The target is a tail assembly chaperone from Nocardia, possibly a single domain of it: MAAKKVAKPVSRWEALKREAKKNYSAPDPYVFDGANPPVEITAPDTLERSLALASMLDSRGGIAIRDMEPMILALVGRDAFPVVWDAIRDEPVDVAMALIDDINRHFDAVPDAGADDLPGGESAS

The starting design is an 89-residue helical minibinder: DDELVRLIERVRDAAFDLLGRLRSEEEAEEELRRVVRELSEEFREFYREAKRRGDKRRAKRVRRMYYLFRFKAAQLLRLIRLVFLIRRR

In silico complex, binder last:
């Protein structure tokens, strides 16, 4: 690629970022109201969060989620994680699973979003 | 248990196979949705069977595995979107 010299004050790096993000529009955040004040969770579309979530597709195992902590960290991001974790760490695991599903639905990431959950999915106990 | 694990593994395997064969993001997403719909019905049948038998522990396990399955499917969809973004160039 032949890069043209730009007669602007911005660095080449800044120009690259600005052009790469020209058409980017951040989705609305998921509002986690299990905290007071509520915490906003941004879409997990930064490089770090995207790669962390993708790594949980490890080809070595069908169930890669033995440790939900890294999964939740990647999903909600470093800023929201302490607050979200405090809210769920003492609840049954079903609560964390339902929250993960709800966040994924908000960001339109569930391929079968129109299908009903299994009966009793809301019961954490 | 092995049955439920196999369902989760089937969606992963299907997604990777799709990435190797399909030429467009739309085709890959549509096929992933179809596979996820099929496997979701298998989870529902396992859940119904457990409820018919009064096996509360089994029913709870099926529901938990269903959530894990949905999480895996979501990450596969994200991967498909990422792969096709790269392939556009």
């Amino acid at each position: 690629m032949a890069a043209k010299k730009v007669a602007k004050p911005v660095s080449r790096w800044e120009a690259l970022k600005r052009e790469a993000k020209k058409n980017y529009s951040a989705p609305d955040p998921y509002v986690f109201d299990g905290a007071n004040p509520p915490v906003e969770i941004t879409a997990p579309d930064t490089l770090e969060r995207s790669l962390a979530l993708a790594s949980m597709l490890d080809s070595r195992g069908g169930i890669a989620i033995r440790d939900m902590e890294p999964m939740i960290l990647a999903l909600v991001g470093r800023d929201a994680f302490p607050v979200v974790w405090d809210a769920i760490r003492d609840e049954p695991v079903d609560v964390a699973m339902a929250l993960i599903d709800d966040i994924n639905r908000h960001f339109d990431a569930v391929p079968d979003a129109g299908a009903d959950d299994l009966p009793g999915g809301e019961s954490a106990s | 248990d092995d049955e439920l694990v196999r369902l989760i593994e089937r969606v992963r395997d299907a997604a990777f196979d799709l990435l190797g064969r399909l030429r467009s993001e739309e085709e890959a997403e549509e096929e992933l949705r179809r596979v996820v719909r099929e496997l979701s019905e298998e989870f529902r049948e396992f859940y119904r069977e457990a409820k018919r038998r009064g096996d509360k522990r089994r029913a709870k396990r099926v529901r938990r595995m269903y959530y894990l399955f949905r999480f895996k499917a979501a990450q596969l969809l994200r991967l498909i979107r990422l792969v096709f973004l790269i392939r556009r160039r």

The target site includes a helical, largely nonpolar surface (Leu53, Leu57, Met71, Met97, Ile100), the polar residues Asp94, Asp101 and Asn104, and loops spanning Ser59–Gly62 and Asp108–Pro119. The binder faces it mainly with helices 2 and 3. All structures and outcomes here are computed predictions, and none comes from an assay. Each mutant carries substitutions in the binder and is compared with the best design so far, called the reference.

Arg63→Asp + Lys72→Leu + Ala74→Pro ranks far worse. Asp63 gives up a salt bridge to target Asp94, and Leu72 cannot keep the hydrogen bond to the target's Met56 backbone. Proline may also distort helix 3.

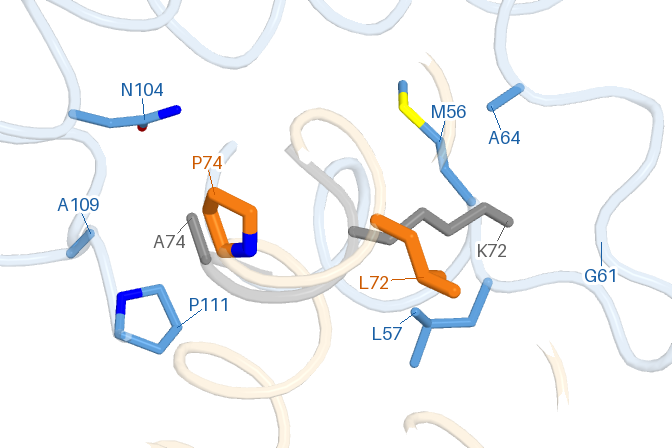
Lys72→Leu and Ala74→Pro near target Met56, Leu57 and Asn104, with old side chains gray, new ones orange and target residues blue. Dashes in these pictures mark polar contacts in a single prediction; the text counts only contacts that most of the models share.

Val36→Phe + Leu68→Val is predicted to bind better and becomes the reference. In helix 2, Val36 touched only target Pro111, whereas the phenyl ring covers Val110, Pro111 and Asp112, plausibly a better fit to that loop. In helix 3, residue 68 shifts from target Met97 to Ile63.

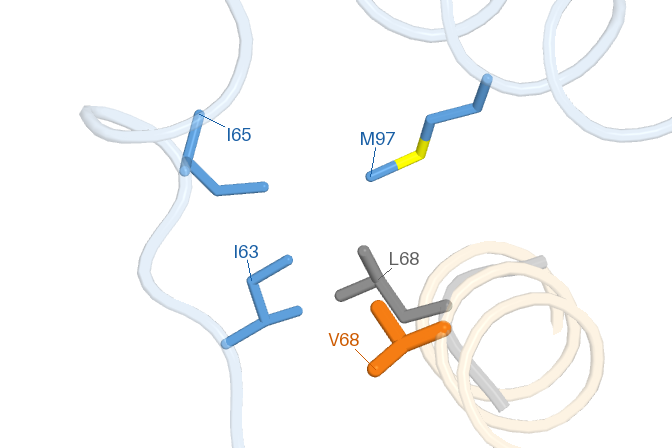
Leu68→Val with target Ile63 and Met97.

With Val68→Ile + Arg70→Tyr, the modelled interaction gets much weaker. Residue 68 keeps its contact with target Ile63. Tyr70 hydrogen-bonds to target Arg105 but cannot reproduce the salt bridge to Asp101, the likelier cause of the drop.

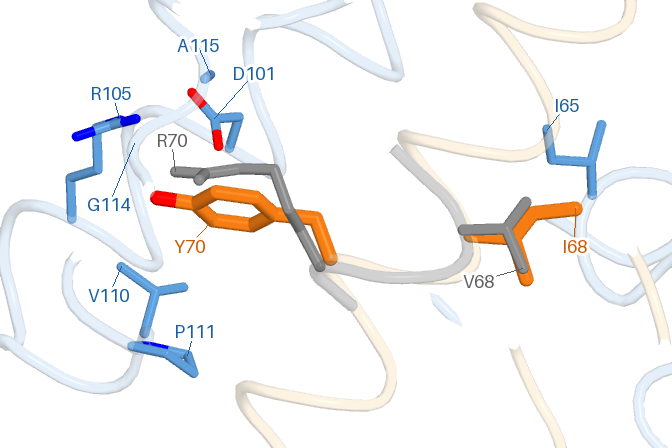
Arg70→Tyr and Val68→Ile with target Asp101, Arg105 and Ile65.

Arg12→Tyr + Tyr67→Arg + Arg81→Pro comes out behind in the prediction. Tyr12 gains contact with target Leu57, Ser59 and Arg60. However, the Tyr67 ring lay across target Met97, Ala98 and Asp101, and arginine retains only Met97. Pro81 loses both a salt bridge and a backbone hydrogen bond to target Asp108.

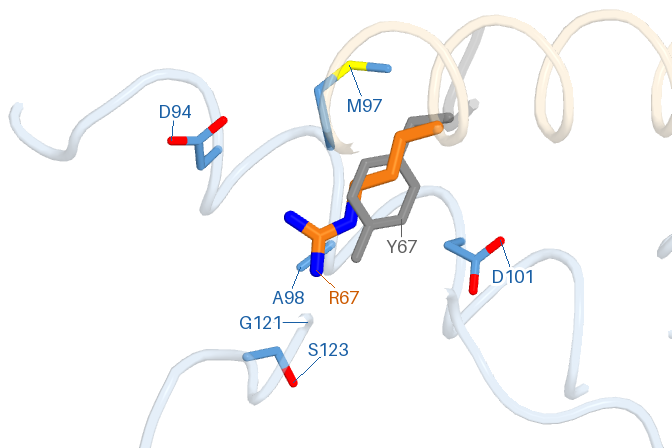
Tyr67→Arg with target Met97, Ala98 and Asp101.

Arg44→Val + Phe71→Ile + Arg78→Ile ranks worse. Ile71 meets the same nonpolar target residues as phenylalanine did. The clearer losses are two hydrogen bonds that aliphatic side chains cannot make, from Arg44 to the target's Asp116 backbone and from Arg78 to its Asn104.

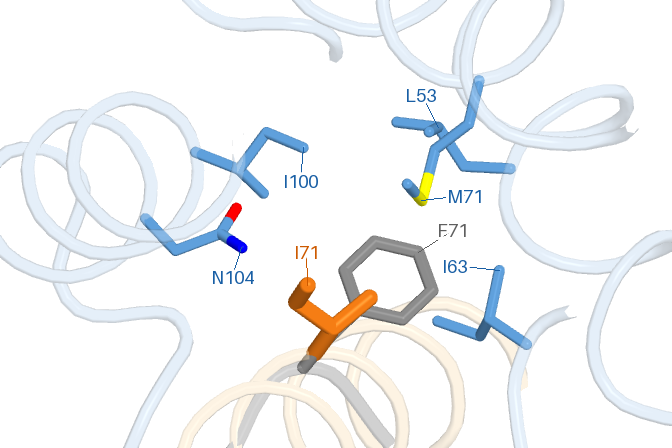
Phe71→Ile with target Ile63, Met71 and Ile100.

Val11→Leu + Leu32→Phe + Arg64→Leu strengthens the modelled interaction and is carried forward. Phe32 adds a second ring against target Pro111, a pairing that often packs well. Leu64 trades a salt bridge to target Asp94 for packing on Val93 and Asp94, while residue 11 stays off the interface. Their separate contributions are unknown.

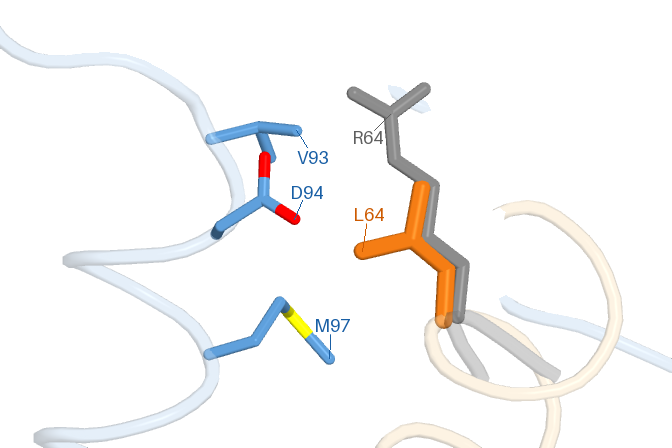
Arg64→Leu with target Val93, Asp94 and Met97.

Lys60→Arg alone ranks better and becomes the reference. The lysine only grazed target Asp94, whereas the arginine forms a salt bridge with it, displacing the one from binder Arg63. The guanidinium group at position 60 is presumably better placed to meet this carboxylate.

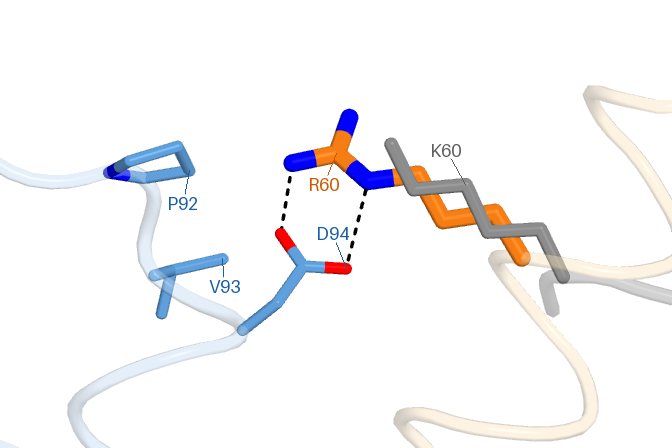
Binder Lys60→Arg with target Pro92, Val93 and Asp94.

Ala15→Gly + Arg63→Val + Leu77→Thr comes out ahead in the prediction, and all three are kept. Val63 rests on target Pro119, which the arginine hardly reached. Thr77 gives up contact with target Pro111 but hydrogen-bonds to the Ala109 backbone, which may help anchor the loop. Gly15 makes no steady contact, although neighbouring binder Phe16 now meets target Leu57.

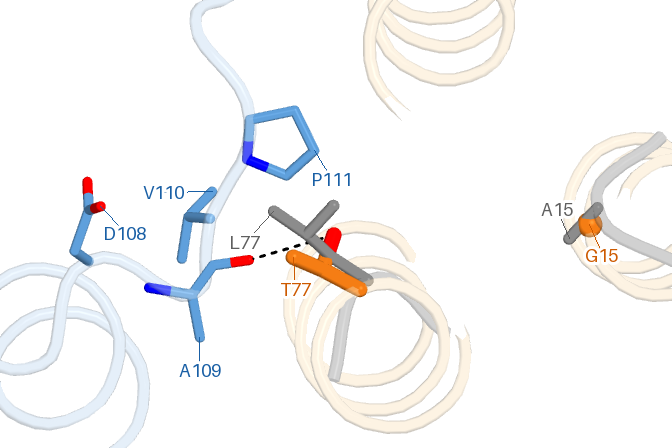
Leu77→Thr and Ala15→Gly, with target Asp108 through Pro111.

Asp1→Ser + Arg33→Lys + Glu38→Ala leaves the ranking essentially unchanged, so the reference stands. Positions 1 and 38 lie off the interface. Lys33 only brushes target Pro111, suggesting that the arginine's packing there contributes little.

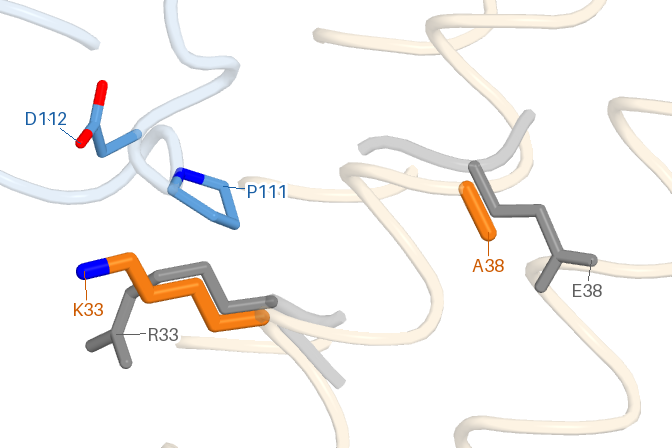
Arg33→Lys and Glu38→Ala, with target Pro111 and Asp112.

Val5→Leu + Arg12→His + Tyr66→Ser is predicted to bind about as well as the reference and is not kept. Leu5 still touches target Gly61. His12 loses a hydrogen bond to the target's Leu57 backbone but removes a like-charge approach to its Arg60, and these effects may cancel. Ser66 keeps target Pro119 while releasing Leu118.

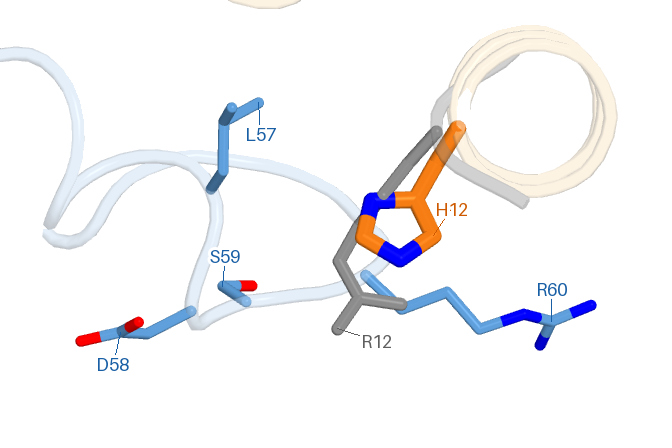
Arg12→His with target Leu57, Ser59 and Arg60.

For Phe36→Ile + Tyr47→Leu, the modelled interaction gets weaker. Leu47 still meets target Leu118, but Ile36 reaches only Pro111, where the ring also covered Asp112 and Ala113. Binder Phe32 loses Pro111 as well. A broad aromatic face seems to suit this loop better than a branched side chain.

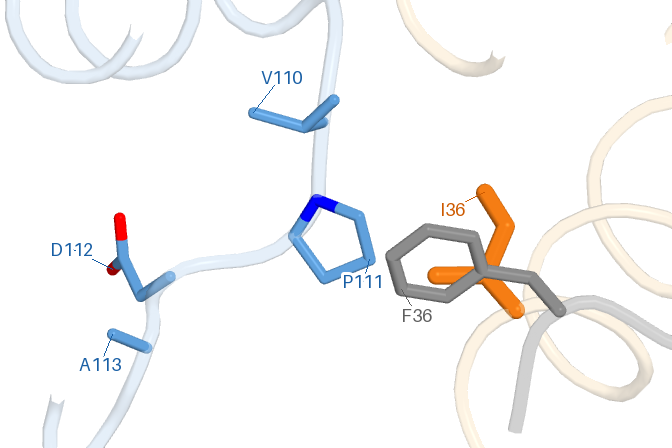
Phe36→Ile with target Pro111, Asp112 and Ala113.

Arg70→Ile + Gln75→Tyr falls far behind in the prediction. Ile70 retains target Val110 but loses Asp101 and its salt bridge. Tyr75 contacts the same target residues as glutamine, Leu53 and Leu57, so its bulk brings no new partner.

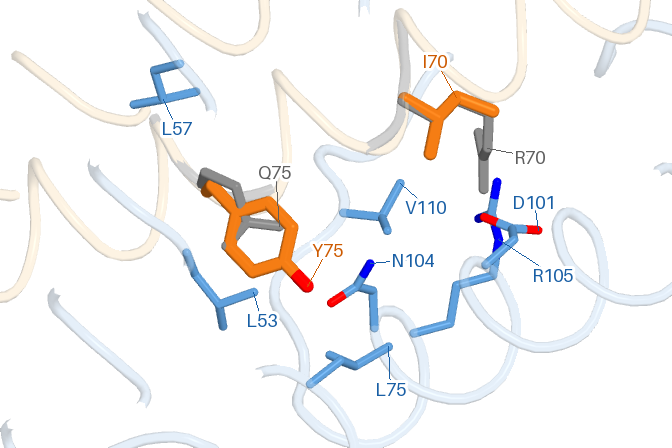
Arg70→Ile and Gln75→Tyr with target Asp101, Val110, Leu53 and Leu57.

Tyr47→Ile + Val68→Tyr + Lys72→Val ranks level with the reference, which is retained. Residue 47 moves from target Leu118 to Pro119, and Tyr68 adds Ile63 to the existing Gly62 contact. Val72 loses the hydrogen bonds to target Ser59, so these are either dispensable or offset by the new packing.

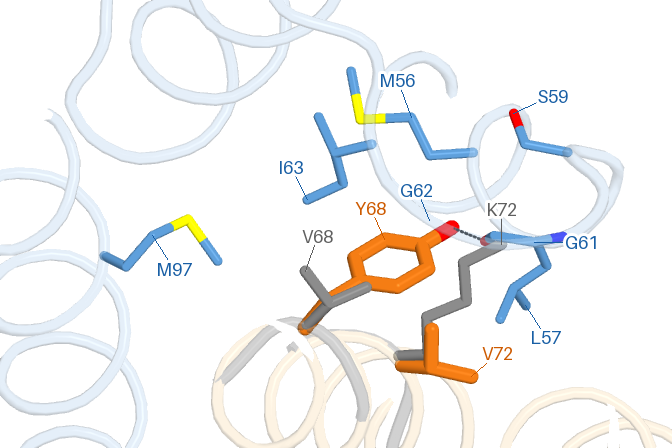
Val68→Tyr and Lys72→Val with target Ser59, Gly62 and Ile63.

Gln75→Phe alone is predicted to bind worse. The ring keeps target Leu53 and Leu57 and adds Ala54, but helix 1 loses several contacts: binder Arg12 and Phe16 release target Leu57, and binder Glu9 loses its salt bridge to target Arg60. Although the patch is nonpolar, a ring here may be too bulky to let helix 1 settle.

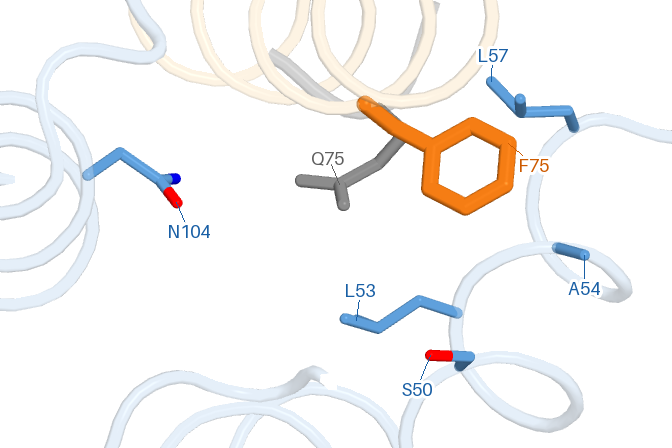
Gln75→Phe with target Leu53, Ala54 and Leu57.

Phe32→Glu + Tyr47→Phe + Arg78→Ile ranks far worse. Glu32 still touches target Pro111 but brings negative charge to an acidic loop. Phe47 keeps target Leu118 and adds Pro119. Ile78 again forfeits the hydrogen bond to target Asn104, turning from Pro44 and Ala109 toward Ser50 and Leu53.

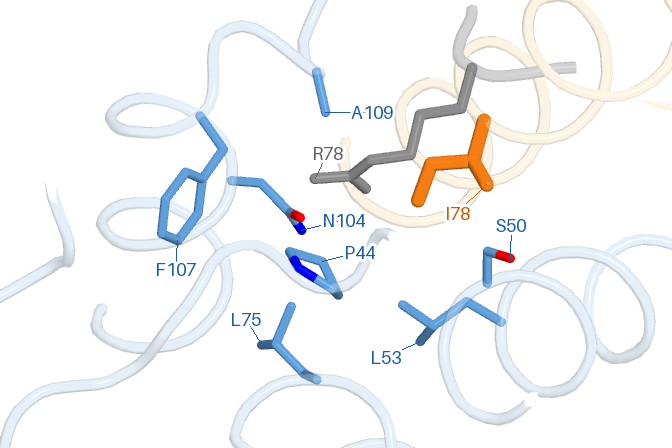
Arg78→Ile with target Pro44, Ser50, Leu53 and Asn104.

Arg37→Gln + Arg44→Ala + Arg70→Tyr greatly weakens the modelled interaction. Positions 37 and 44 lose backbone hydrogen bonds to target Asp112 and Ala113, respectively, and Tyr70 again lacks the Asp101 salt bridge. Removing three positive charges probably suits this acidic surface poorly.

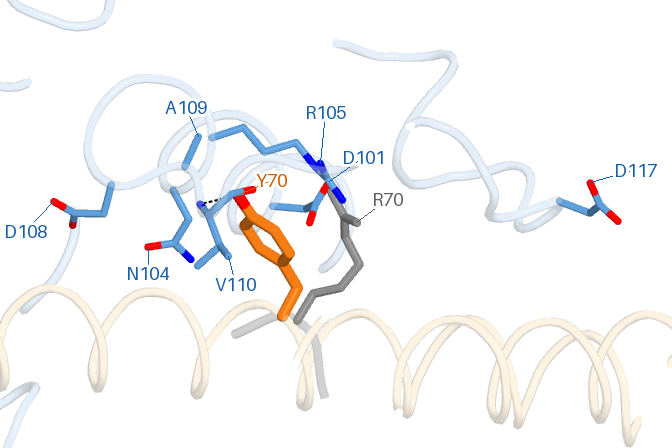
Arg70→Tyr with target Asp101, Asn104, Arg105 and Val110.

Val68→Pro + Ala73→Ile + Leu76→Trp is predicted to bind far worse. Pro68 moves from target Gly62 to Met97, Ile73 shifts from Pro111 to Val110, and Trp76 stays on Leu57. Binder Phe16 and Phe32 lose their contacts, possibly because proline bends helix 3 or the larger side chains crowd the interface.

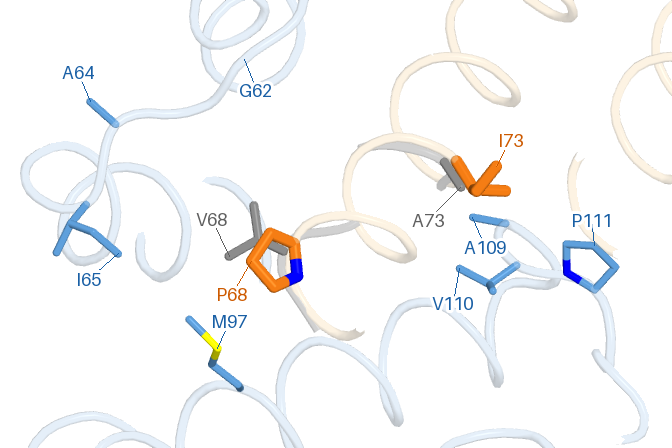
Val68→Pro and Ala73→Ile with target Gly62, Met97, Val110 and Pro111.

Glu9→Asn + Ala73→Glu + Ala74→Asn ranks far worse, and its placement on the target is too uncertain to read contacts from. In the reference, Glu9 pairs with target Arg60, while the two alanines sit against Pro111, Asn104 and Ala109. Larger polar groups may not fit these close contacts.

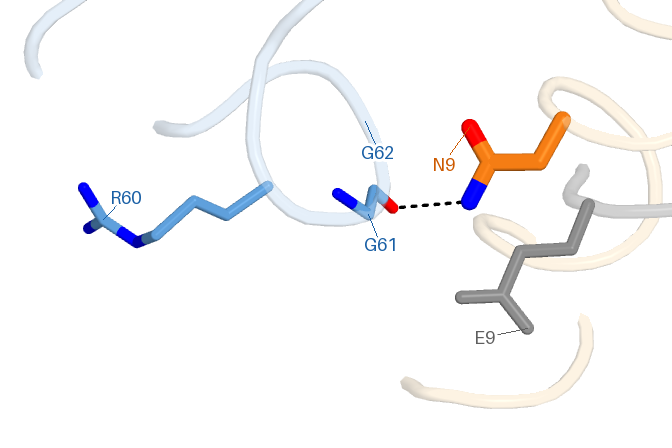
Glu9→Asn with target Arg60, Gly61 and Gly62.

Tyr66→Glu + Leu76→Arg comes out far behind in the prediction, also without a reliable binding mode. The original side chains lay on nonpolar target residues, Tyr66 on Leu118 and Pro119 and Leu76 on Leu57. Since serine was tolerated at 66, the added charges are a likelier cause than loss of the ring.

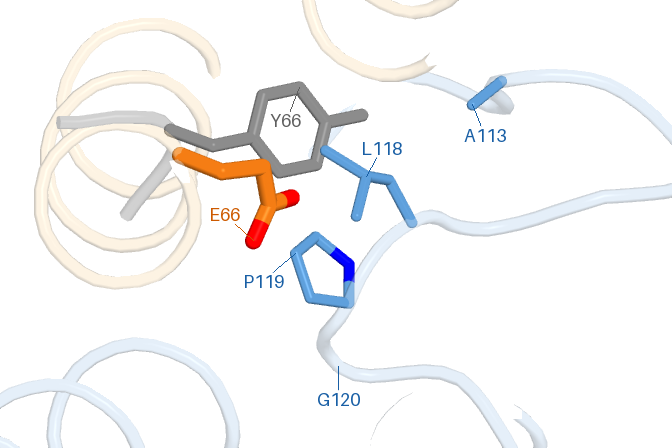
Tyr66→Glu, laid onto the reference pose, with target Leu118 and Pro119.

The best design overall carries Val11→Leu + Ala15→Gly + Leu32→Phe + Val36→Phe + Lys60→Arg + Arg63→Val + Arg64→Leu + Leu68→Val + Leu77→Thr. It ranks far better than the start, and its interface is predicted with confidence.

Its sequence is: DDELVRLIERLRDAGFDLLGRLRSEEEAEEEFRRVFRELSEEFREFYREAKRRGDKRRARRVVLMYYVFRFKAAQLTRLIRLVFLIRRR

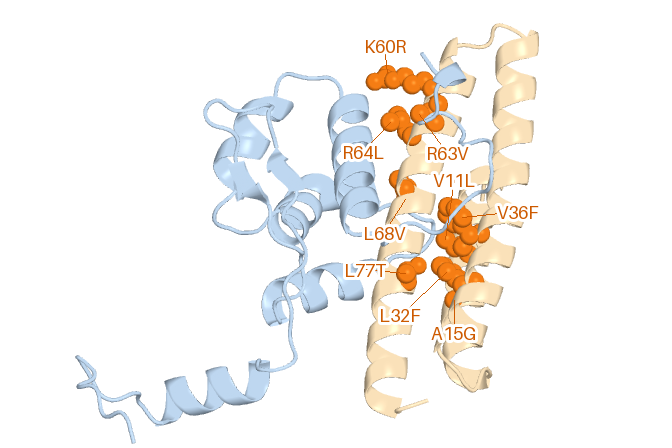
The final complex, with the target pale blue, the binder pale orange and side chains that differ from the start as orange spheres.

Against this target, the predictions favor a binder whose helix 3 combines nonpolar packing with well-placed arginines. Binder Leu64, Tyr67, Phe71 and Leu76 cover the target surface from Val93 and Met97 to Leu53 and Leu57. Arginines at 60, 70, 78 and 81 engage target Asp94, Asp101, Asn104 and Asp108, respectively, and every mutant lacking Arg70 ranks far worse. Along the target's Asp108–Pro119 loop, the favored residues are phenylalanines at 32 and 36, arginines at 37 and 44, threonine at 77 and valine at 63. Positions 12, 33, 47, 66 and 72 accept some variation.

The predictions disfavor proline in helix 3, aromatic rings at 75, larger residues in place of Ala73 and Ala74, charge against target Leu57, and acidic side chains facing the acidic loop. Only Lys60→Arg and Gln75→Phe are tested alone, so the other preferences are inferred from combined substitutions.